Scientist: A leucine on a target loop sits between both chains of our antibody Fv. The target is photosystem reaction center subunit H from Bradyrhizobium.

Target: MPTVMVRATTILGEFEQVQAELIGKAVILSDGKAGTVETVWLDELHGLRISIRGHDGRWPISTIKLVQTR

Starting antibody: VH: EVQLQQSGPDLVKPGASVKISCKTSGYSFTDQYIHWVKQSHGKSLEWIGGILKYFNKISYNQKFKDKATMTVDKSSSTGYMELRSLTSEDSAVYYCTRLHYDPDGAISFDYWGQGTLVTVSS VL: DIQMTQTTSSLSASLGDRVTITCSASQGIGDDLNWYQQKPDGTVKLLIYYASRLQSGVPSRFSGSGSGTDYSLTISNLEPEDIATYYCQQTEDLPLTFGGGTKLEIK

The two are predicted to dock like this:
Amino acid sequence: MPTVMVRATTILGEFEQVQAELIGKAVILSDGKAGTVETVWLDELHGLRISIRGHDGRWPISTIKLVQTR
Amino acid sequence: EVQLQQSGPDLVKPGASVKISCKTSGYSFTDQYIHWVKQSHGKSLEWIGGILKYFNKISYNQKFKDKATMTVDKSSSTGYMELRSLTSEDSAVYYCTRLHYDPDGAISFDYWGQGTLVTVSS
Amino acid sequence: DIQMTQTTSSLSASLGDRVTITCSASQGIGDDLNWYQQKPDGTVKLLIYYASRLQSGVPSRFSGSGSGTDYSLTISNLEPEDIATYYCQQTEDLPLTFGGGTKLEIK
Repeated sequence: MPTVMVRATTILGEFEQVQAELIGKAVILSDGKAGTVETVWLDELHGLRISIRGHDGRWPISTIKLVQTR
Repeated sequence: EVQLQQSGPDLVKPGASVKISCKTSGYSFTDQYIHWVKQSHGKSLEWIGGILKYFNKISYNQKFKDKATMTVDKSSSTGYMELRSLTSEDSAVYYCTRLHYDPDGAISFDYWGQGTLVTVSS
Repeated sequence: DIQMTQTTSSLSASLGDRVTITCSASQGIGDDLNWYQQKPDGTVKLLIYYASRLQSGVPSRFSGSGSGTDYSLTISNLEPEDIATYYCQQTEDLPLTFGGGTKLEIK
């Protein structure tokens, strides 16, 4: 049974992994915009959001779809 | 049906404090993200602060951090905002409202209280 | 802080008209833009969220559009109950900020 400290460390590791997996990926947003993920943010207002290369604003991670190339 | 019922209007003296209540009902079961908005006569709406979903804390507009104190009583589903050291600039209508997160993470104030007029006499 | 600007503070139109109210942000806000209606009695109601999504129970004559820094609310068939002041709001970053409002009057 993991302690709260082990669970907390796991959360940080998962966030680092999410950044590594998403940054540089092509995505389509729920509003139809497409682009390449530039950053992954964690903030108190929206939780996890991404920014898109060349575009202002940040989008909740729940609104993105990865573009399948194959 | 979600409803936010605010306490009635207050006429108060400069330097005094006032505490406004916002009782919520009809909410679906769990999350009370109560926020407060100021509207001075002839002016736009200003966000004062409220409860954000993440980090389980109350966030304040920096402009109001020394003016307003917000508390929540979960057992009665009531939020409170205390305004202190009142001046004529604090005379306004104060709204409570609910911050709603839709499934896609979009944020809005989807239900509003009726407003509470606070008048600071000279 | 993100400043929201509604350059038209007051607008008069006739019943049945198509009315467009504009709002601009001082920086891109990623469609994190809402529209509210405040009736003369002070009642406030959400109309549109996330730039273009219609809130439940809001008549379909209301629509929102725009992106980046420039957004619009359109009322396609003005009715008497639409006399109100309309505010935009950004939810991209804290502090949450509102436009100055556009008061709509019906002739």

Colleague: Structures and binding effects here are computed, and none has been tested experimentally. Numbering is sequential along each chain. H: and L: mark the heavy and light chains, while target residues, like that Leu45, have no prefix.

Scientist: H:Asp104 makes a backbone hydrogen bond to Ser62. What does H:Asp104 to Glu do?

Colleague: It is predicted to be harmless, with no gain, so the starting design remains our baseline. The bond persists, probably because it does not depend on side-chain length.

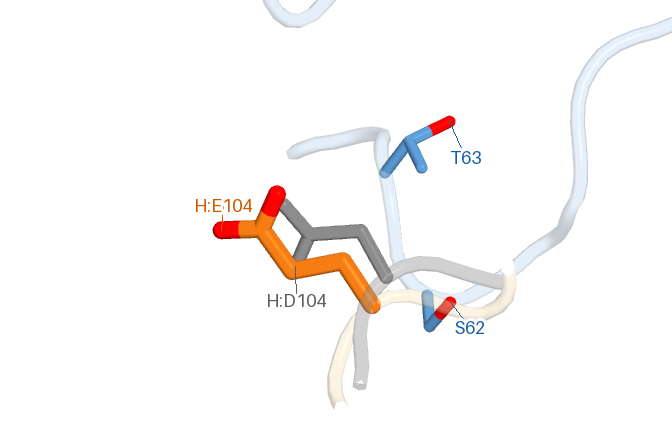
H:Asp104 to Glu near Ser62 and Thr63, with the old side chain gray, the new orange and target residues blue. These views use one predicted model apiece and draw its polar contacts as dashes; the description keeps to bonds found in a majority of the models.

Scientist: How about H:Tyr54 to His, L:Gly28 to Glu and L:Gly30 to Lys? The tyrosine lies along Glu44 through Gly47, L:Gly28 hydrogen-bonds to Asp56, and L:Gly30 grazes Asp56, Gly57 and Trp59.

Colleague: Predicted binding is about the same, and the baseline stays. The histidine bonds to the Gly47 backbone, the glutamate pairs with Lys33, and the lysine meets Trp59. Like charges nearby, Asp31 for the glutamate and Arg49 for the lysine, may offset those gains.

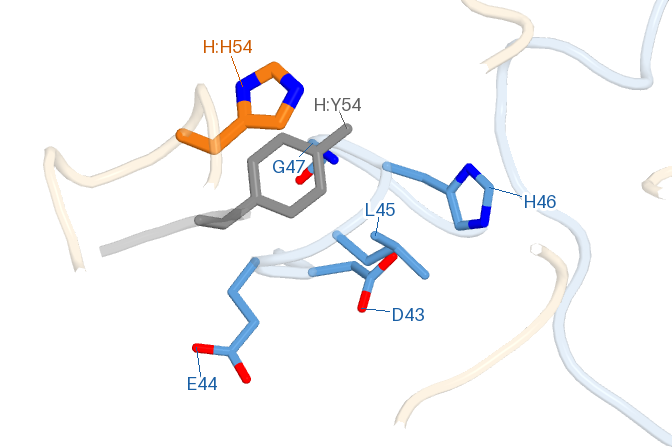
H:Tyr54 to His beside the target loop from Asp43 through Gly47.

Scientist: L:Asp93 forms salt bridges with Arg49 and Arg58. What about L:Asp93 to Ser?

Colleague: That swap is predicted to be harmless, though it is not kept. Serine loses both bridges and only brushes Leu45, suggesting that they add little net stability.

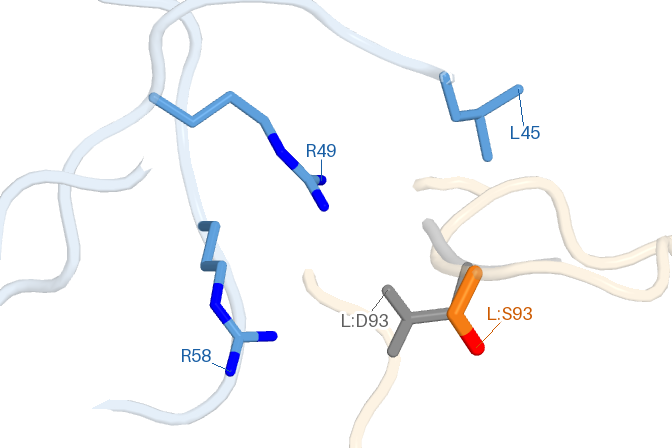
L:Asp93 to Ser with Leu45, Arg49 and Arg58.

Scientist: L:Glu92 pairs with the same arginines and touches Gly57. And L:Glu92 to Phe?

Colleague: This candidate is predicted to bind more tightly and becomes the baseline. The ring rests against Arg58, Trp59 and Pro60, while its backbone bonds to His46 and Arg49. Burying nonpolar surface probably pays more than salt bridges that compete with water.

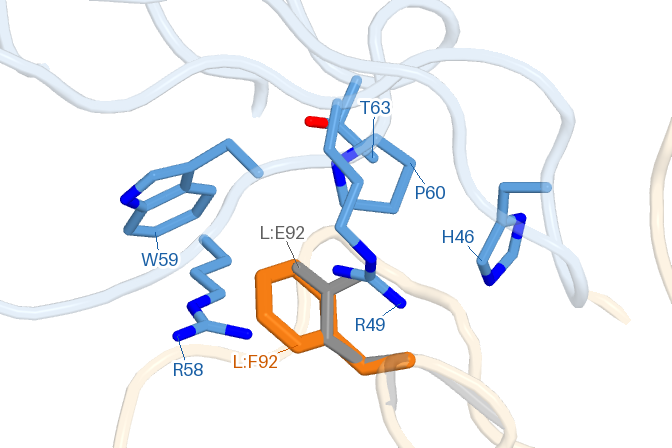
L:Glu92 to Phe near Arg49, Arg58, Trp59 and Pro60, with the old binder overlaid on the new pose.

Scientist: Take H:Leu52 to Ile, H:Ser59 to Asp and L:Gly30 to Arg. The leucine contacts Glu44 and Leu45, the serine grazes Glu44, and the glycine skims Ser30, Trp59 and Thr63.

Colleague: The combination is predicted to be harmful and is dropped. Its placement on the target is uncertain, so contacts cannot explain why.

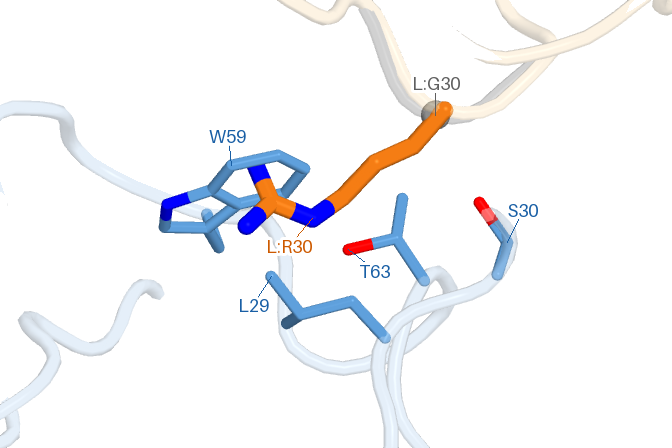
L:Gly30 to Arg, overlaid on the earlier pose near Ser30, Trp59 and Thr63.

Scientist: What about H:Tyr54 to Trp, L:Gly28 to Asp and L:Asp32 to Phe? The tyrosine still lines Glu44 through Gly47, the glycine now lacks a steady partner, and the aspartate only brushes His46, Pro60 and Thr63.

Colleague: Together they are predicted to be helpful, and all enter the baseline. L:Phe32 settles against those three residues, H:Trp54 covers Glu44, His46 and Gly47, and L:Asp28 reaches Lys33 and Trp59, though close to Asp31. Fuller packing around Pro60 may help, but no swap can be credited alone.

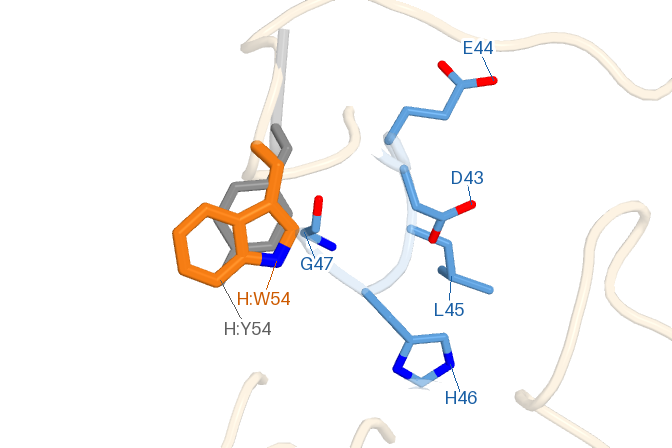
H:Tyr54 to Trp alongside Glu44, Leu45, His46 and Gly47.

Scientist: Consider H:Leu52 to Asn, H:Phe55 to Asn and L:Phe92 to Gln. The old side chains touch Glu44, Leu42 through Glu44, and Trp59 with Pro60, respectively.

Colleague: That candidate is predicted to bind far more weakly, so the baseline holds. Both asparagines hydrogen-bond to Glu44, and the glutamine to the Arg58 backbone. These bonds apparently cannot replace the packing lost at Leu42, Trp59 and Pro60.

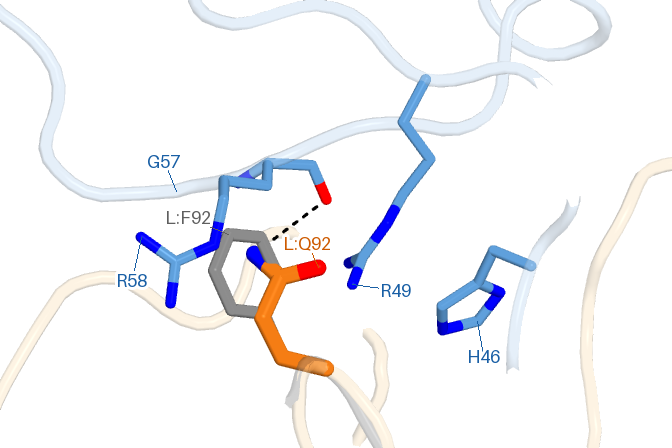
L:Phe92 to Gln near Arg49 and Arg58, with the old binder overlaid on the new pose.

Scientist: And H:Trp54 to Asn, L:Asp28 to Ile and L:Phe92 to Val? That replaces the ring over Glu44, His46 and Gly47, the partner of Lys33, and the ring against Trp59 and Pro60.

Colleague: The set is predicted to be very harmful and is discarded. Asparagine holds only Glu44, isoleucine touches Asp31 and Trp59 without a salt bridge, and valine reaches Pro60 but misses Trp59. Losing two broad rings plausibly leaves too little surface covered.

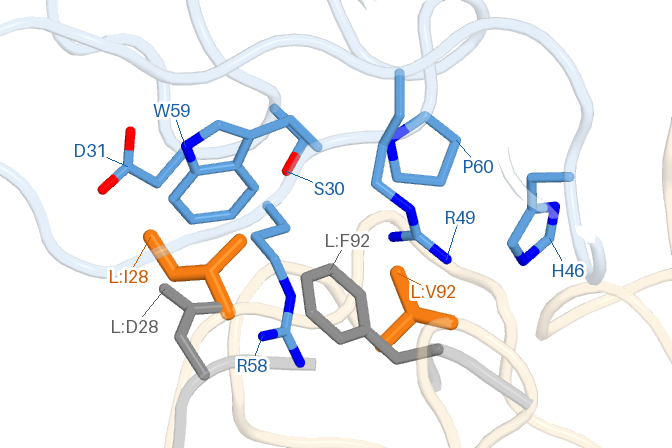
L:Phe92 to Val and L:Asp28 to Ile around Asp31, Trp59 and Pro60.

Scientist: What of L:Gly30 to Ser, L:Phe32 to Leu and L:Asp93 to Asn? The glycine grazes Thr63, the ring covers His46, Pro60 and Thr63, and the aspartate pairs with Arg49 near Asp43.

Colleague: This candidate is predicted to bind more tightly and takes over as baseline. Serine sits against Thr63, leucine keeps the ring's partners, and asparagine hydrogen-bonds to Arg49. L:Asp28 also trades its Lys33 bridge for a hydrogen bond to Trp59. Relieving repulsion from Asp43 may contribute, although removing that charge with serine earlier changes little.

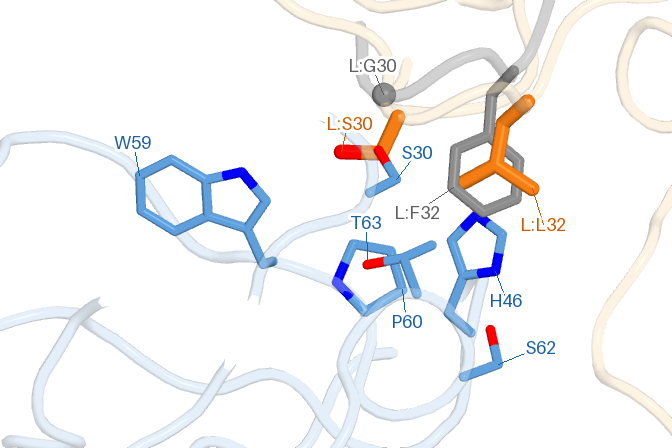
L:Phe32 to Leu and L:Gly30 to Ser near His46, Pro60 and Thr63.

Scientist: Suppose we have H:Trp54 to Lys, H:Phe55 to Lys and H:Ile107 to His. The rings flank Glu44, and the isoleucine contacts Leu45 and His46.

Colleague: That is predicted to be very harmful, leaving the baseline unchanged. Neither lysine finds a steady partner, despite the loop's acids. Histidine bonds to the Leu45 backbone, but L:Leu94 loses Glu44 and L:Leu96 loses Leu45. This loop seems to need packing more than extra positive charge.

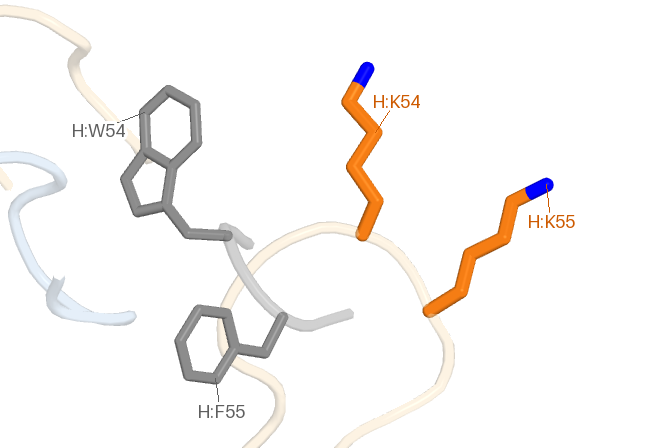
H:Trp54 to Lys and H:Phe55 to Lys, with the old binder overlaid on the new pose and no target residue near enough to draw.

Scientist: What about H:Trp54 to Phe alone, over Glu44, His46 and Gly47?

Colleague: It is predicted to be harmless, with no advantage, so tryptophan stays. Phenylalanine keeps those contacts and adds Leu45, suggesting that a single ring suffices.

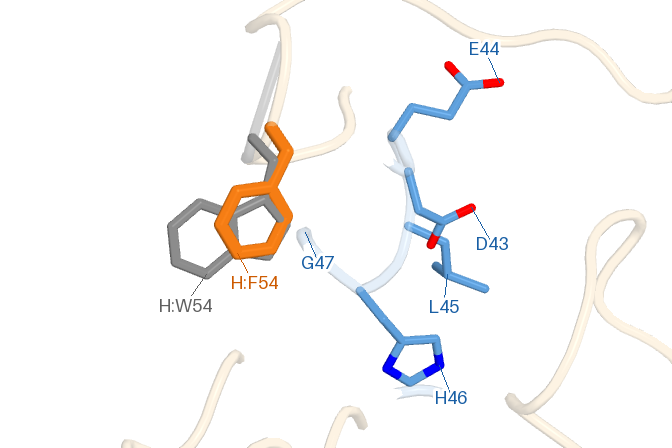
H:Trp54 to Phe beside Asp43 through Gly47.

Scientist: How do H:Ser59 to Asp, L:Asp31 to Asn and L:Phe92 to Val fare? The first two skim Glu44 and Ser30, respectively, and the ring covers Trp59 and Pro60.

Colleague: The candidate is predicted to bind much more weakly and is set aside. Asparagine rests against Ser30, but the new aspartate faces negatively charged Glu44, and valine again misses Trp59. Repulsion and lost packing could both matter.

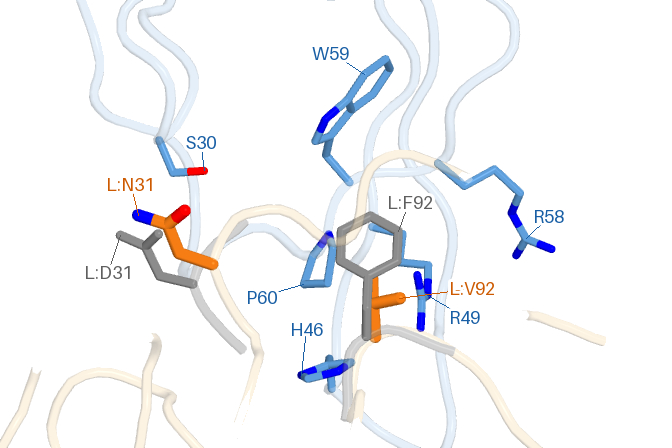
L:Phe92 to Val and L:Asp31 to Asn with Ser30, Trp59 and Pro60.

Scientist: And H:Tyr101 to Val, L:Thr91 to Asn and L:Phe92 to Ser? The tyrosine grazes Glu44 and Leu45, the threonine's backbone bonds to His46, and the phenylalanine meets Trp59 and Pro60.

Colleague: These are predicted to be harmful together and are not kept. Asparagine adds a bond to His46, but valine has no steady contact and serine retains only the backbone bond to Arg49. Uncovering Trp59 and Pro60 is a likely cost.

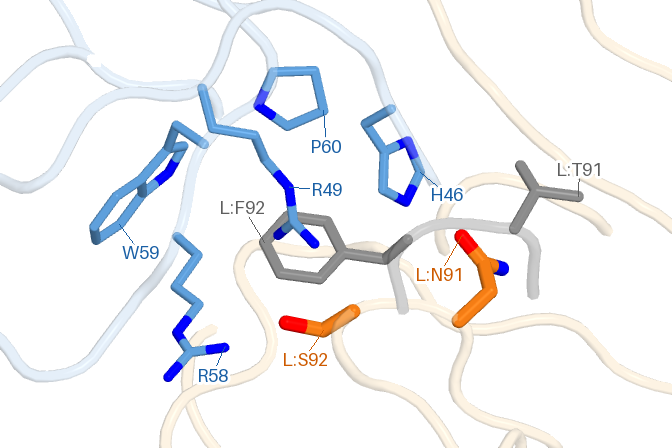
L:Phe92 to Ser and L:Thr91 to Asn near His46, Arg49, Trp59 and Pro60.

Scientist: Consider L:Tyr50 to Phe, L:Thr91 to Ala and L:Phe92 to Tyr. The first brushes Ser62 and Thr63, the second bonds to His46, and the third covers Trp59 and Pro60.

Colleague: This candidate is predicted to bind more weakly, so the baseline stands. L:Phe50 grazes Ser62, and alanine keeps the backbone bond. L:Tyr92 bonds to the Arg58 backbone and keeps Pro60 but leaves Trp59. Its hydroxyl may redirect the ring, though the other swaps could share the cost.

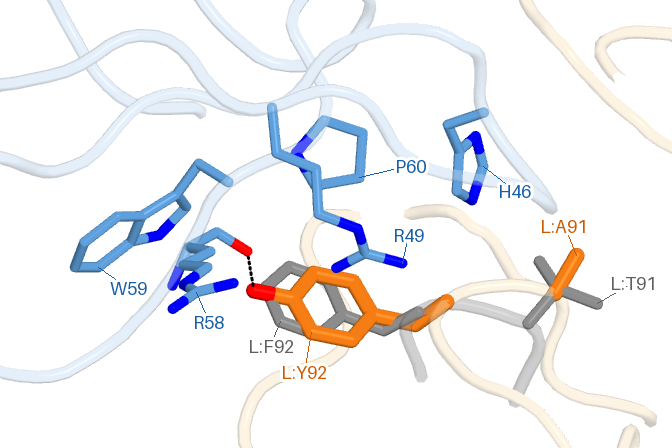
L:Phe92 to Tyr and L:Thr91 to Ala among His46, Arg58, Trp59 and Pro60.

Scientist: What about H:Leu52 to Phe, H:Asp104 to Ser and L:Asp28 to Thr? The leucine contacts Glu44 and Leu45, H:Asp104 skims Ser62, and L:Asp28 bonds to Trp59 near Asp31.

Colleague: They are predicted to be harmless overall, and the baseline stays. Phenylalanine and serine keep their predecessors' contacts. Threonine sheds both the Trp59 bond and the repulsion from Asp31, which may cancel out.

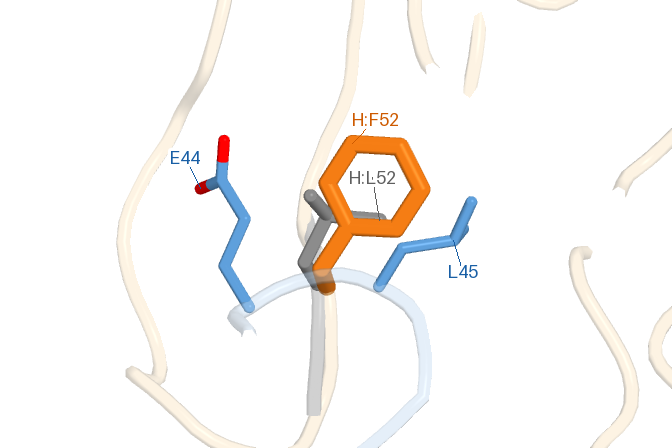
H:Leu52 to Phe beside Glu44 and Leu45.

Scientist: And H:Lys53 to His, H:Gly105 to Gln and L:Phe92 to Asn? The lysine grazes Glu44, the glycine brushes His46 and Ser62, and the ring lies against Trp59 and Pro60.

Colleague: The trio is predicted to be very harmful and is dropped. Histidine has no steady partner, glutamine makes a backbone bond to His46, and asparagine adds a bond to Arg49. Again, hydrogen bonds seem unable to repay the lost ring.

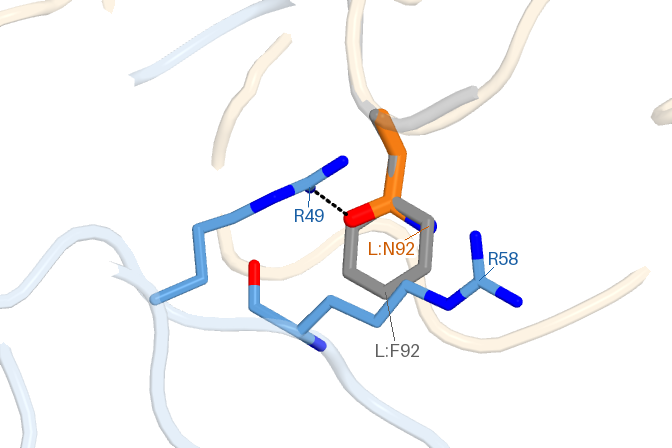
L:Phe92 to Asn near Arg49 and Arg58, with the old binder overlaid on the new pose.

Scientist: Which design comes out best overall?

Colleague: The current baseline, carrying H:Trp54, L:Asp28, L:Ser30, L:Leu32, L:Phe92 and L:Asn93. It is predicted to bind far more tightly than the start, with a confidently modeled interface.

Final antibody: VH: EVQLQQSGPDLVKPGASVKISCKTSGYSFTDQYIHWVKQSHGKSLEWIGGILKWFNKISYNQKFKDKATMTVDKSSSTGYMELRSLTSEDSAVYYCTRLHYDPDGAISFDYWGQGTLVTVSS VL: DIQMTQTTSSLSASLGDRVTITCSASQDISDLLNWYQQKPDGTVKLLIYYASRLQSGVPSRFSGSGSGTDYSLTISNLEPEDIATYYCQQTFNLPLTFGGGTKLEIK

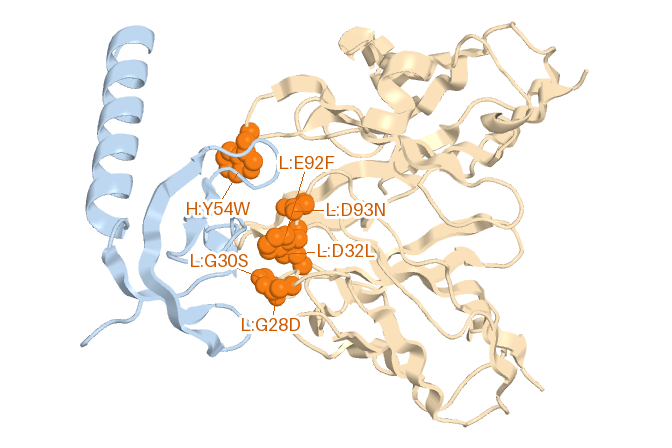
The final complex, with the target pale blue, the binder pale orange and changed side chains as orange spheres.

Scientist: So what does this target want from a binder?

Colleague: The predictions favor covering two patches. At Trp59 and Pro60, L:Phe92 has the clearest support: it helps alone, and every candidate replacing it fares worse, even with tyrosine, though always alongside other swaps. Beside it, the favored designs put leucine or phenylalanine at L:32, a small serine at L:30 and a neutral hydrogen-bonding residue at L:93.

Around Glu44, Leu45 and His46, they favor aromatic rings at H:54 and H:55, with nonpolar side chains at H:52, H:107, L:94 and L:96, the last two never varied. H:Lys57 pairs with Glu44, while backbone bonds from L:91 and L:92 hold His46 and Arg49. The predictions argue against trading the heavy-chain rings or L:Phe92 for small or charged side chains and, more tentatively, against placing an acid beside Glu44.